Substitutions in a minibinder against an EfeO-type cupredoxin-like protein

The starting design was a helical minibinder of 68 residues that laid its second and third helices across a mostly loop-built surface of its target, an EfeO-type cupredoxin-like domain-containing protein from a mine drainage metagenome.

Target sequence: MKRTLTTFIATLALVALGAGARPAGAAGVTNEVAAAGATSIVASSDGKFTPSTIVMHVGKTTTLHLTSSGGVHGLVSNRLHIPLTRIQPGKTVNVAVTPTKAGTYVLPCAIFCGLNHANMKLTVIVKQ

Starting binder sequence: MIAEARRLLAEFQRRARENVGDKAAVDALIHEYYDRIMPVLLPVEGTPEEPKILDEFWAFVKEIKAQQ

This is the structural model for those sequences.
């Protein structure tokens, strides 16, 4: 009758899932965190991210404050765990990024933003 | 994947050449094919072929626009 203890242990593990960190709660209150460990980036209709190069560190969270000065732009990266993120005028979008591997990551603009879009890239340098 | 992205790039180039002289049609094809190629490149992010395919896309856009 040892199998009842195994079932009980599995049930306790599932109860802990309800307290699991759904990311919306922890990342959603980022305005104050934005002043610490944050980087502001402006996407522009002339096909630029400003700044176009940023530095991060492995295991450390950087919150990106993304705005547009004109047009709709985008970022996405499987390697940096950045979901497809739309960047629109009049809104700030906050994306928390915690890199897991050092390297240089070149992110082309993920959304077509017009014919001046050629070579619109954000470079992320991840250091240890 | 790389083969699919290359197939889409070739299809874009063919259709754009067929529409030289129709600026609105060429502009619409540029928009359409960028939106189709980018999601296919995401799984191969960071490989040398990703930036190479994008550079070829934009080099062709420059070429075709000079023919308008």
């Amino acid at each position: 009758m040892k199998r009842t203890l195994t079932t009980f242990i599995a049930t306790l593990a599932l109860v802990a899932l309800g307290a699991g960190a759904r990311p919306a709660g922890a990342a959603g209150v980022t305005n104050e965190v934005a002043a610490a460990g944050a980087t502001s980036i402006v996407a522009s209709s002339d096909g630029k991210f400003t700044p176009s190069t940023i530095v991060m560190h492995v295991g450390k969270t950087t919150t990106l404050h993304l705005t547009s000065s004109g047009g709709v732009h985008g970022l996405v990266s499987n390697r940096l765990h950045i979901p497809l993120t739309r960047i629109q005028p009049g809104k700030t979008v906050n994306v928390a990024v915690t890199p897991t591997k050092a390297g240089t990551y070149v992110l082309p603009c993920a959304i077509f933003c017009g014919l001046n879009h050629a070579n619109m890239k954000l470079t992320v340098i991840v250091k240890q | 994947m790389i083969a699919e992205a290359r197939r889409l790039l070739a299809e874009f180039q063919r259709r754009a050449r067929e529409n030289v002289g129709d600026k609105a049609a060429v502009d619409a094809l540029i928009h359409e094919y960028y939106d189709r190629i980018m999601p296919v490149l995401l799984p191969v992010e960071g490989t040398p072929e990703e930036p190479k395919i994008l550079d070829e896309f934009w080099a062709f856009v420059k070429e075709i626009k000079a023919q308008q």

Nothing here was measured: the structures were predicted, and each effect on binding was a computed judgement of the modelled interface.

On binder helix 2, Ile30, His31 and Tyr34 gathered around target Phe112, with the tyrosine also hydrogen bonding to target His117 and the backbone of Cys109. Binder Met38 rested on target Pro108, and binder Leu42 on target Val76 and Asn78. In the following loop, binder Glu45 hydrogen bonded to target Ser77 and the backbone of Asn78 and Arg79, and formed a salt bridge with Arg79. From helix 3, Leu54 met target Pro108, Trp58 lay against target Phe112, His117 and Ala118, and Lys65 reached target Leu115.

Each trial made substitutions in the best binder so far, called the reference, and was compared with it.

1. The set p.Glu45Thr/p.Leu54Met/p.Lys65Arg was predicted to hurt binding severely. The variant could not be placed reliably on the target, so its new contacts were unknown. Threonine is short and neutral and could not have kept the salt bridge to target Arg79, a plausible cause, although the residues facing target Pro108 and Leu115 changed too.

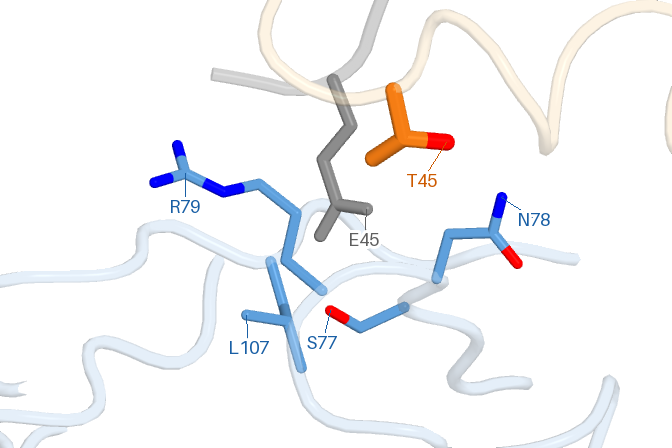
Binder p.Glu45Thr, with the old side chain in gray, the new one in orange, and target Ser77, Asn78, Arg79 and Leu107 in blue. Here and below, any dashes link polar atoms that lie close in one sampled model; the discussion ignores those that don't recur across predictions.

2. Following p.Ile30Leu/p.Leu42Tyr, predicted affinity decreased relative to the reference. No dependable binding mode emerged. Leucine kept the hydrocarbon character beside target Phe112 but moved the branch point, while tyrosine may have been too bulky for the space against target Val76 and Asn78.

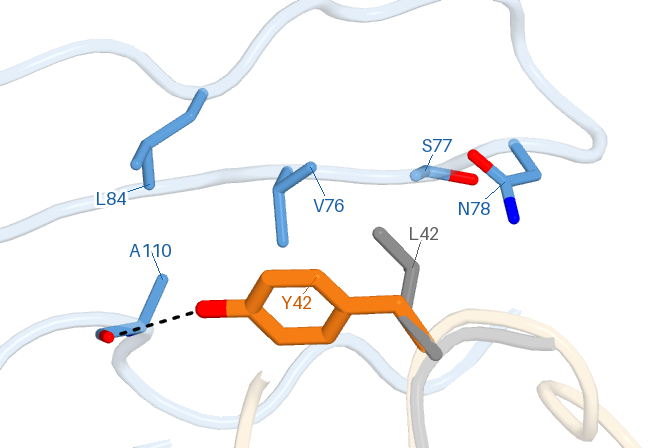
Binder p.Leu42Tyr with target Val76, Ser77, Asn78, Leu84 and Ala110.

3. The p.Leu42Tyr/p.Glu45Arg/p.Lys65Asn variant was expected to bind far less tightly than the reference. Its placement was uncertain, but an arginine at position 45 would have faced target Arg79 with a like charge. Asparagine also lacks the long aliphatic stem that lysine could lay against target Leu115.

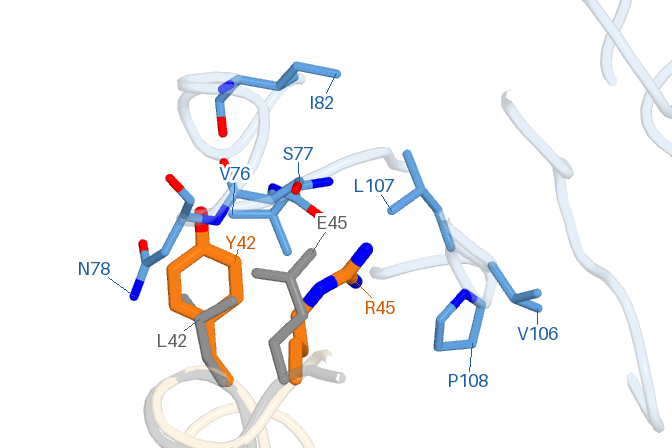
Binder p.Glu45Arg and p.Leu42Tyr, overlaid on the reference pose, with target Val76, Ser77, Asn78 and Pro108.

4. In the prediction, p.Ile30Phe/p.Glu45Ala/p.Lys65His seemed to harm binding greatly. The complex was poorly defined. Alanine removed the carboxylate that had held the target loop from Ser77 to Arg79, and the new rings intended no less a change in shape beside target Phe112 and Leu115, so any of the three could have contributed.

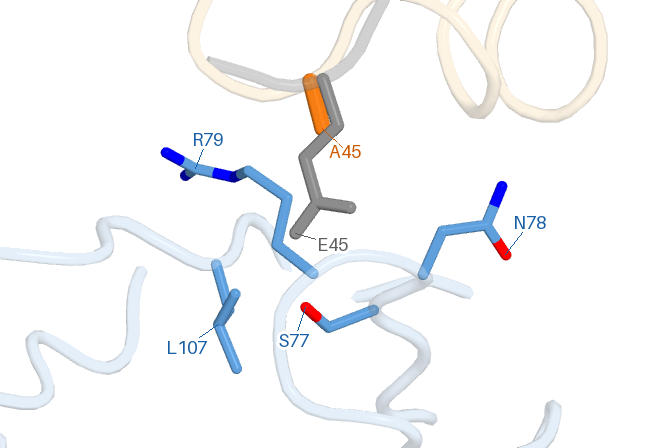
Binder p.Glu45Ala, superimposed on the reference pose, with target Ser77, Asn78 and Arg79.

5. With p.Met38Gln/p.Leu42Asn/p.Gly46Asn, computed affinity fell sharply. Two hydrophobic side chains that had covered target Pro108 and Val76 became amides, which are costlier to bury. Binder Gly46 had only grazed target Arg79, though its flexibility may have served the loop. Without a trustworthy structure, these explanations remained inferences.

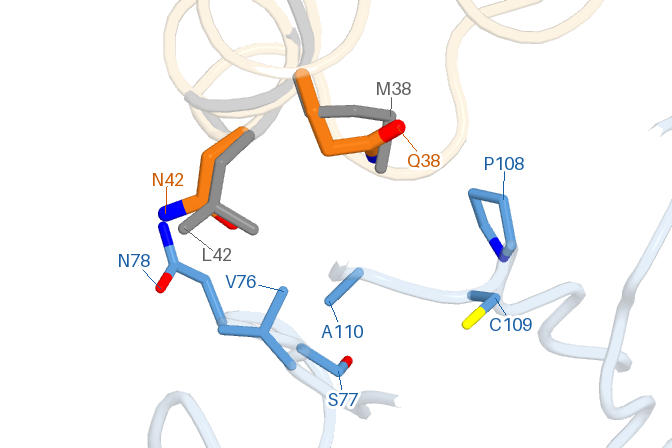
Binder p.Leu42Asn and p.Met38Gln, overlaid on the reference pose, with target Val76, Asn78, Pro108 and Ala110.

6. The p.Ile30Tyr/p.Pro43Gly/p.Glu50Asp variant was predicted to bind much more weakly than the reference. It settled into no clear orientation. Binder Pro43 and Glu50 had been marginal to the interface, near target Asn78 and Pro108 respectively. Tyrosine might have crowded target Phe112, or exchanging proline for glycine might have loosened the loop carrying binder Glu45.

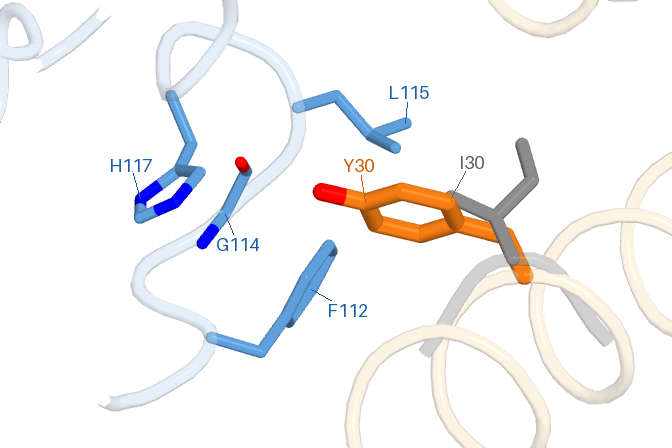
Binder p.Ile30Tyr, placed on the reference pose, with target Phe112, Gly114, Leu115 and His117.

7. The combination p.His31Gln/p.Gly46Asp/p.Trp58Phe appeared to damage modelled binding badly. New contacts could not be assigned. Binder His31 and Trp58 had both bordered target Phe112, so removing one ring and shrinking the other may have left it less well covered. Aspartate would also have restricted the binder loop more than glycine did.

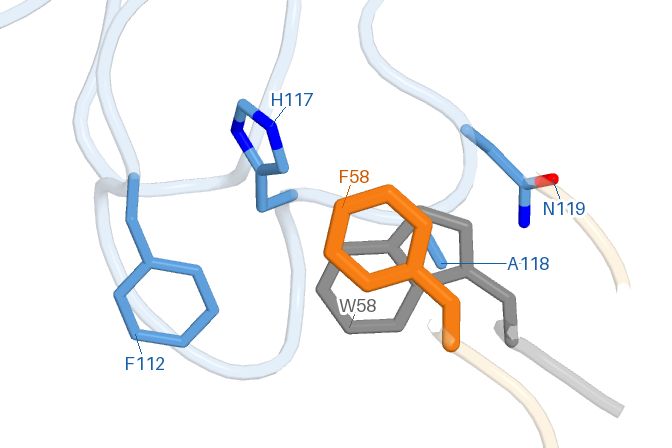
Binder p.Trp58Phe with target Phe112, His117, Ala118 and Asn119.

8. After p.Glu45Ala/p.Glu50Gln/p.Leu54Val, expected affinity dropped far below that of the reference. The variant had no well-defined position on the target. Alanine again stripped away the charged partner of target Arg79, and the shorter valine, a poorer helix former than leucine, may not have reached target Pro108.

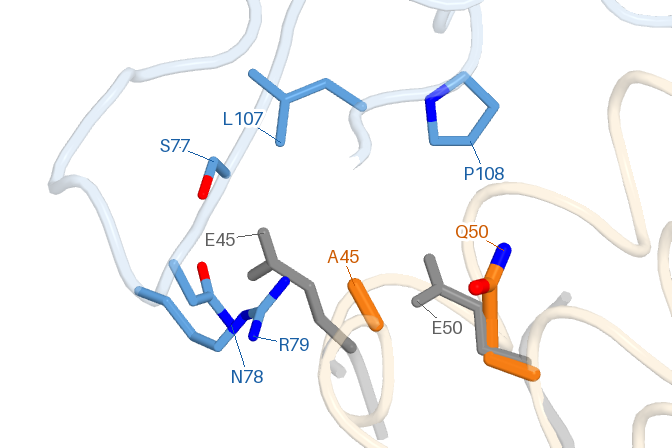
Binder p.Glu45Ala and p.Glu50Gln, overlaid on the reference pose, with target Ser77, Asn78, Arg79 and Pro108.

9. The p.Leu42Thr/p.Gly46Tyr/p.Asp55Trp variant was computed to bind far less tightly. Its binding mode was unresolved. Threonine offered less hydrophobic surface to target Val76, while large aromatics replaced two residues at the rim, one that had brushed target Arg79 and one near target Asn119 and Lys121. Lost packing and added bulk were both plausible causes.

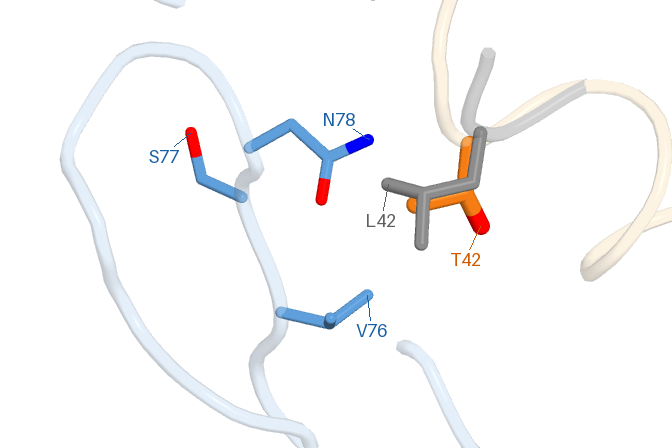
Binder p.Leu42Thr, superimposed on the reference pose, with target Val76, Ser77 and Asn78.

10. The set p.Ile30Asp/p.Asp35Leu/p.Glu45Tyr was predicted to impair binding heavily. No reliable complex was obtained, but the chemistry looked mismatched twice over: a charge arrived beside the nonpolar ring of target Phe112, and a charge was withdrawn from target Arg79. Binder Asp35 had made only glancing contact with that ring.

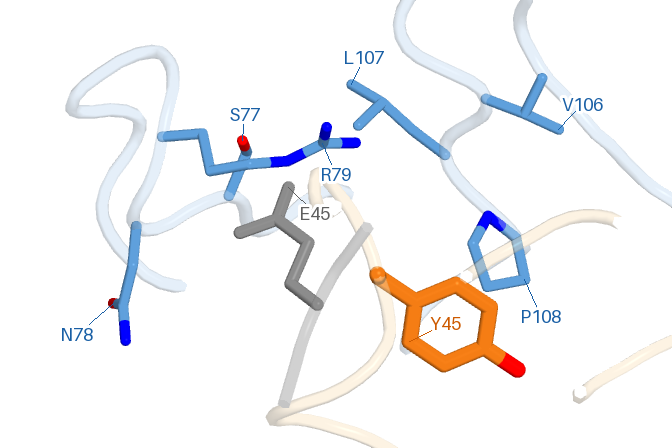
Binder p.Glu45Tyr, overlaid on the reference pose, with target Ser77, Asn78, Arg79 and Leu107.

11. Following p.His31Phe/p.Leu42Met, modelled affinity decreased steeply. The binder could no longer be positioned with confidence, and the old contacts did not explain so large a loss. Phenylalanine beside target Phe112 and methionine beside target Val76 were both chemically reasonable, which suggested that hydrophobicity alone was not enough at one or both positions.

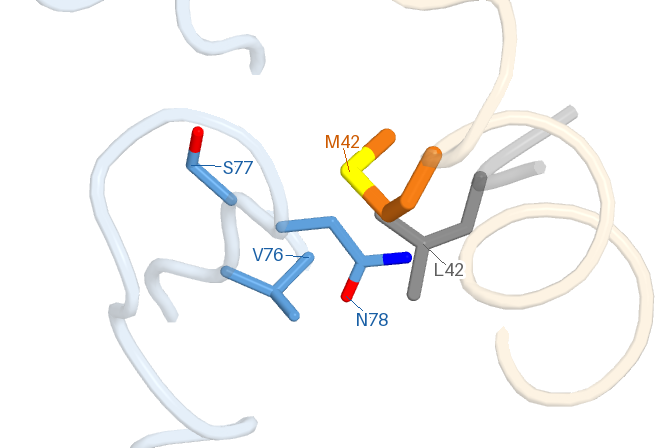
Binder p.Leu42Met with target Val76, Ser77 and Asn78.

12. The p.Asp27Tyr/p.Tyr34Ile variant was expected to bind much less tightly than the reference. Its geometry was uncertain. Binder Asp27 had no consistent target partner, so position 34 was the likelier cause: isoleucine could supply neither the aromatic face against target Phe112 nor the hydrogen bonds to target Cys109 and His117.

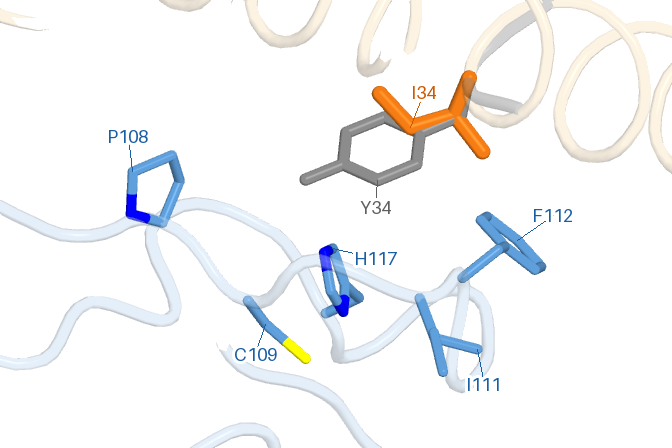
Binder p.Tyr34Ile, placed on the reference pose, with target Cys109, Ile111, Phe112 and His117.

13. In the model, p.Glu45Ala/p.Gly46Asp/p.Leu54Gln seemed to hurt binding severely. There was no credible arrangement to inspect. An acid at position 46 evidently did not rescue a design lacking Glu45, although the comparison was clouded by the polar glutamine that replaced the leucine against target Pro108.

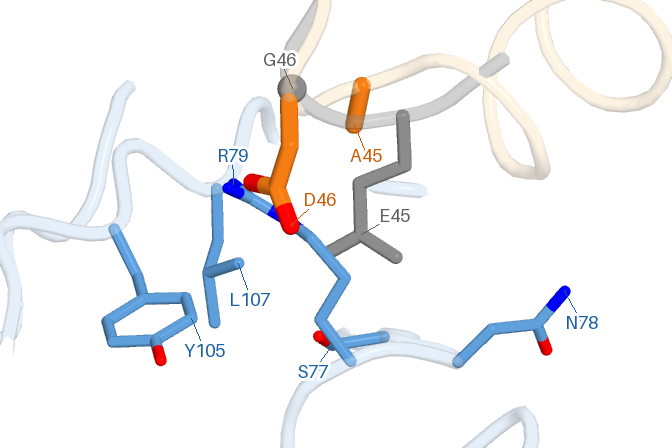
Binder p.Glu45Ala and p.Gly46Asp, overlaid on the reference pose, with target Ser77, Asn78, Arg79 and Tyr105.

14. With p.Glu45Gln/p.Asp55Asn, predicted affinity declined. Binder Gln45 still hydrogen bonded to target Ser77, and made backbone-mediated hydrogen bonds with target Val76 and Arg79, but the salt bridge and the bond to target Asn78 were gone. Binder Asn55 stayed peripheral, just skimming target Asn119. Since glutamine nearly matches glutamate in shape, this pointed to the charge as useful, without isolating it.

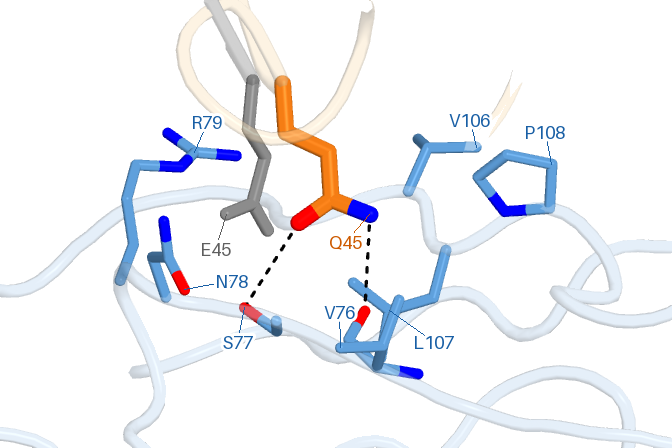
Binder p.Glu45Gln with target Val76, Ser77, Asn78 and Arg79.

15. The p.Ala25Lys/p.Pro39Ser/p.Trp58Tyr variant was predicted to bind more tightly, and it became the reference. Binder Tyr58 stayed against target His117 and Ala118 but gave up Phe112, which binder Phe57 and Val61 now met, while binder Met38 gained target Ala110. Positions 25 and 39 made no lasting target contact before or after. The smaller ring may have let its neighbours approach, or removing a proline may have relaxed helix 2.

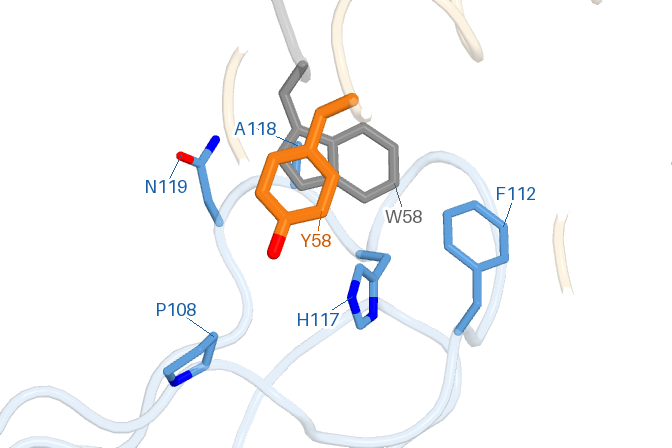
Binder p.Trp58Tyr with target Pro108, Phe112, His117 and Ala118.

16. The combination p.Tyr34Val/p.Glu45Asp/p.Leu54Ala was computed to harm binding greatly. All three side chains became shorter, and the predicted complex lost definition. Valine could not reproduce the tyrosine's hydrogen bonds or its spread over target Ala110, Ile111 and Phe112, and alanine offered little to target Pro108. Aspartate kept the charge but perhaps lacked the reach for target Arg79.

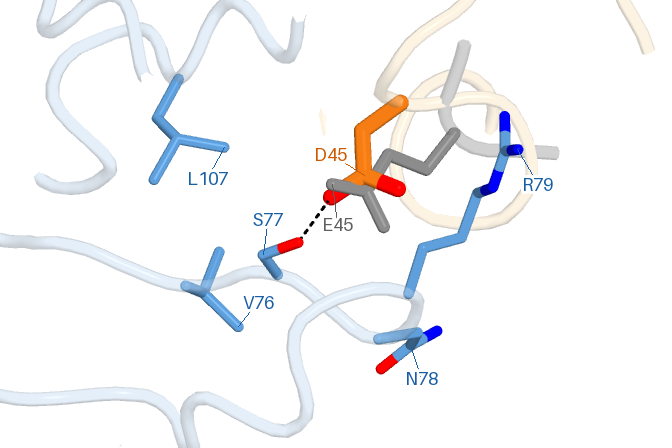
Binder p.Glu45Asp with target Val76, Ser77, Asn78 and Arg79.

17. Following p.Asp35Ala/p.Leu54Arg/p.Val61Ala, predicted affinity increased, and all three substitutions were carried forward. Binder Arg54 still lay against target Pro108 and added a hydrogen bond to the backbone of Ala118, as suits a long stem with a polar tip. That bond may have contributed, as may a new contact between binder Tyr58 and target Leu115. On the other side of the balance, binder Ala35 sat clear of the target, Ala61 lost target Phe112 and only grazed Leu115, and binder Met38 left target Ala110.

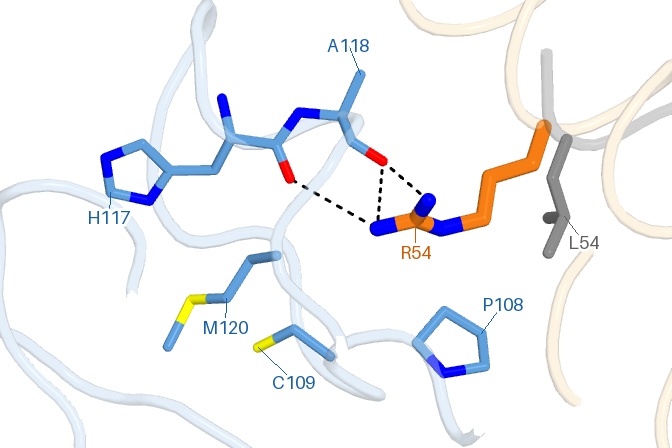
Binder p.Leu54Arg with target Pro108, Cys109, His117 and Ala118.

18. The p.Leu42His/p.Arg54Leu/p.Lys65Leu variant was modelled as binding far less tightly than the reference. All three positions kept their packing partners, binder His42 added a hydrogen bond to the backbone of target Asn78, and binder Met38 regained target Ala110. However, the bond to target Ala118 disappeared, and binder Tyr58 parted from target Leu115. Those losses may have mattered, but the contacts did not fully explain the size of the drop.

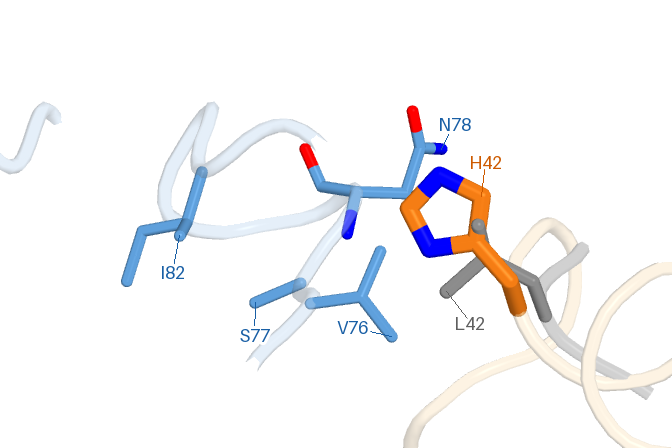
Binder p.Leu42His with target Val76, Ser77, Asn78 and Ile82.

19. The pair p.Met1Pro/p.Asp55Gly seemed to help predicted binding, and both were kept. Neither position engaged the target consistently before or after, so the contacts offered no explanation. An indirect effect on the binder's shape or charge was possible.

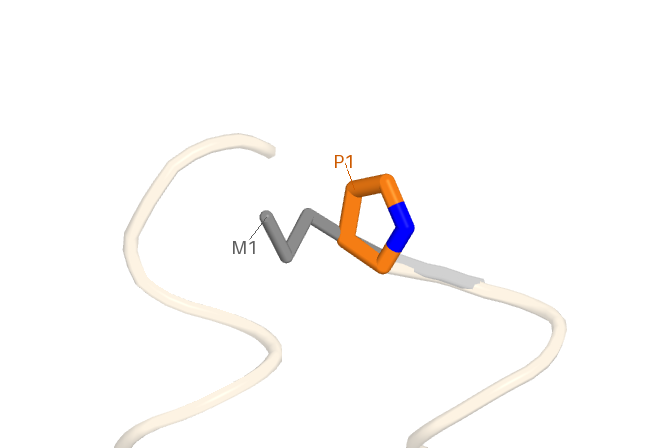
Binder p.Met1Pro, with no target residue near enough to be drawn.

The design from trial 19 was the best overall, with a confidently modelled interface and far better predicted binding than the start. It carried p.Met1Pro/p.Ala25Lys/p.Asp35Ala/p.Pro39Ser/p.Leu54Arg/p.Asp55Gly/p.Trp58Tyr/p.Val61Ala.

Final binder sequence: PIAEARRLLAEFQRRARENVGDKAKVDALIHEYYARIMSVLLPVEGTPEEPKIRGEFYAFAKEIKAQQ

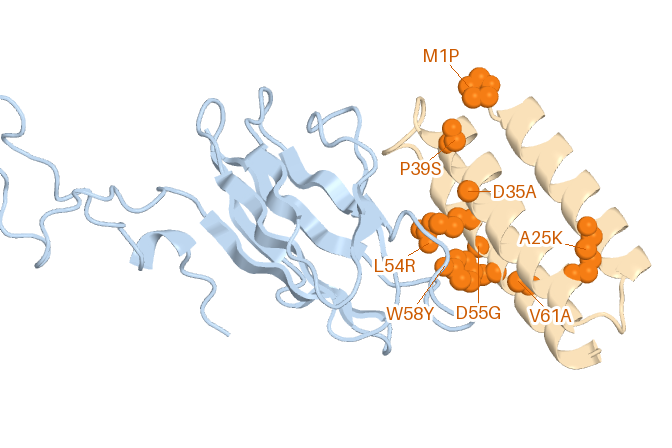
The whole final complex, with the target in pale blue, the binder in pale orange, and side chains that differ from the start as orange spheres.

Because every trial combined substitutions, the preferences at single positions remained inferences. At one end of the site, the predictions favored a full-length acid, binder Glu45, against the target loop from Ser77 to Arg79, with the aliphatic Leu42 beside it covering target Val76. Around target Phe112 they favored a largely aromatic and hydrophobic cradle of binder Ile30, His31, Tyr34, Phe57 and Tyr58, with Tyr34 also hydrogen bonding to the backbone of target Cys109. Along helix 3 they favored Arg54 to span target Pro108 and the Ala118 backbone, Tyr58 to cover target Leu115, His117 and Ala118, and the long side chains of Lys62 and Lys65 against target Leu115.

The predictions argued against neutralizing, reversing or shortening binder Glu45, exchanging Tyr34 for an aliphatic residue, or replacing Ile30, His31, Leu42 or Lys65, even conservatively. The designs they favored kept those residues and combined tyrosine at position 58, then arginine at position 54, with changes mostly at the edge of the interface or away from it.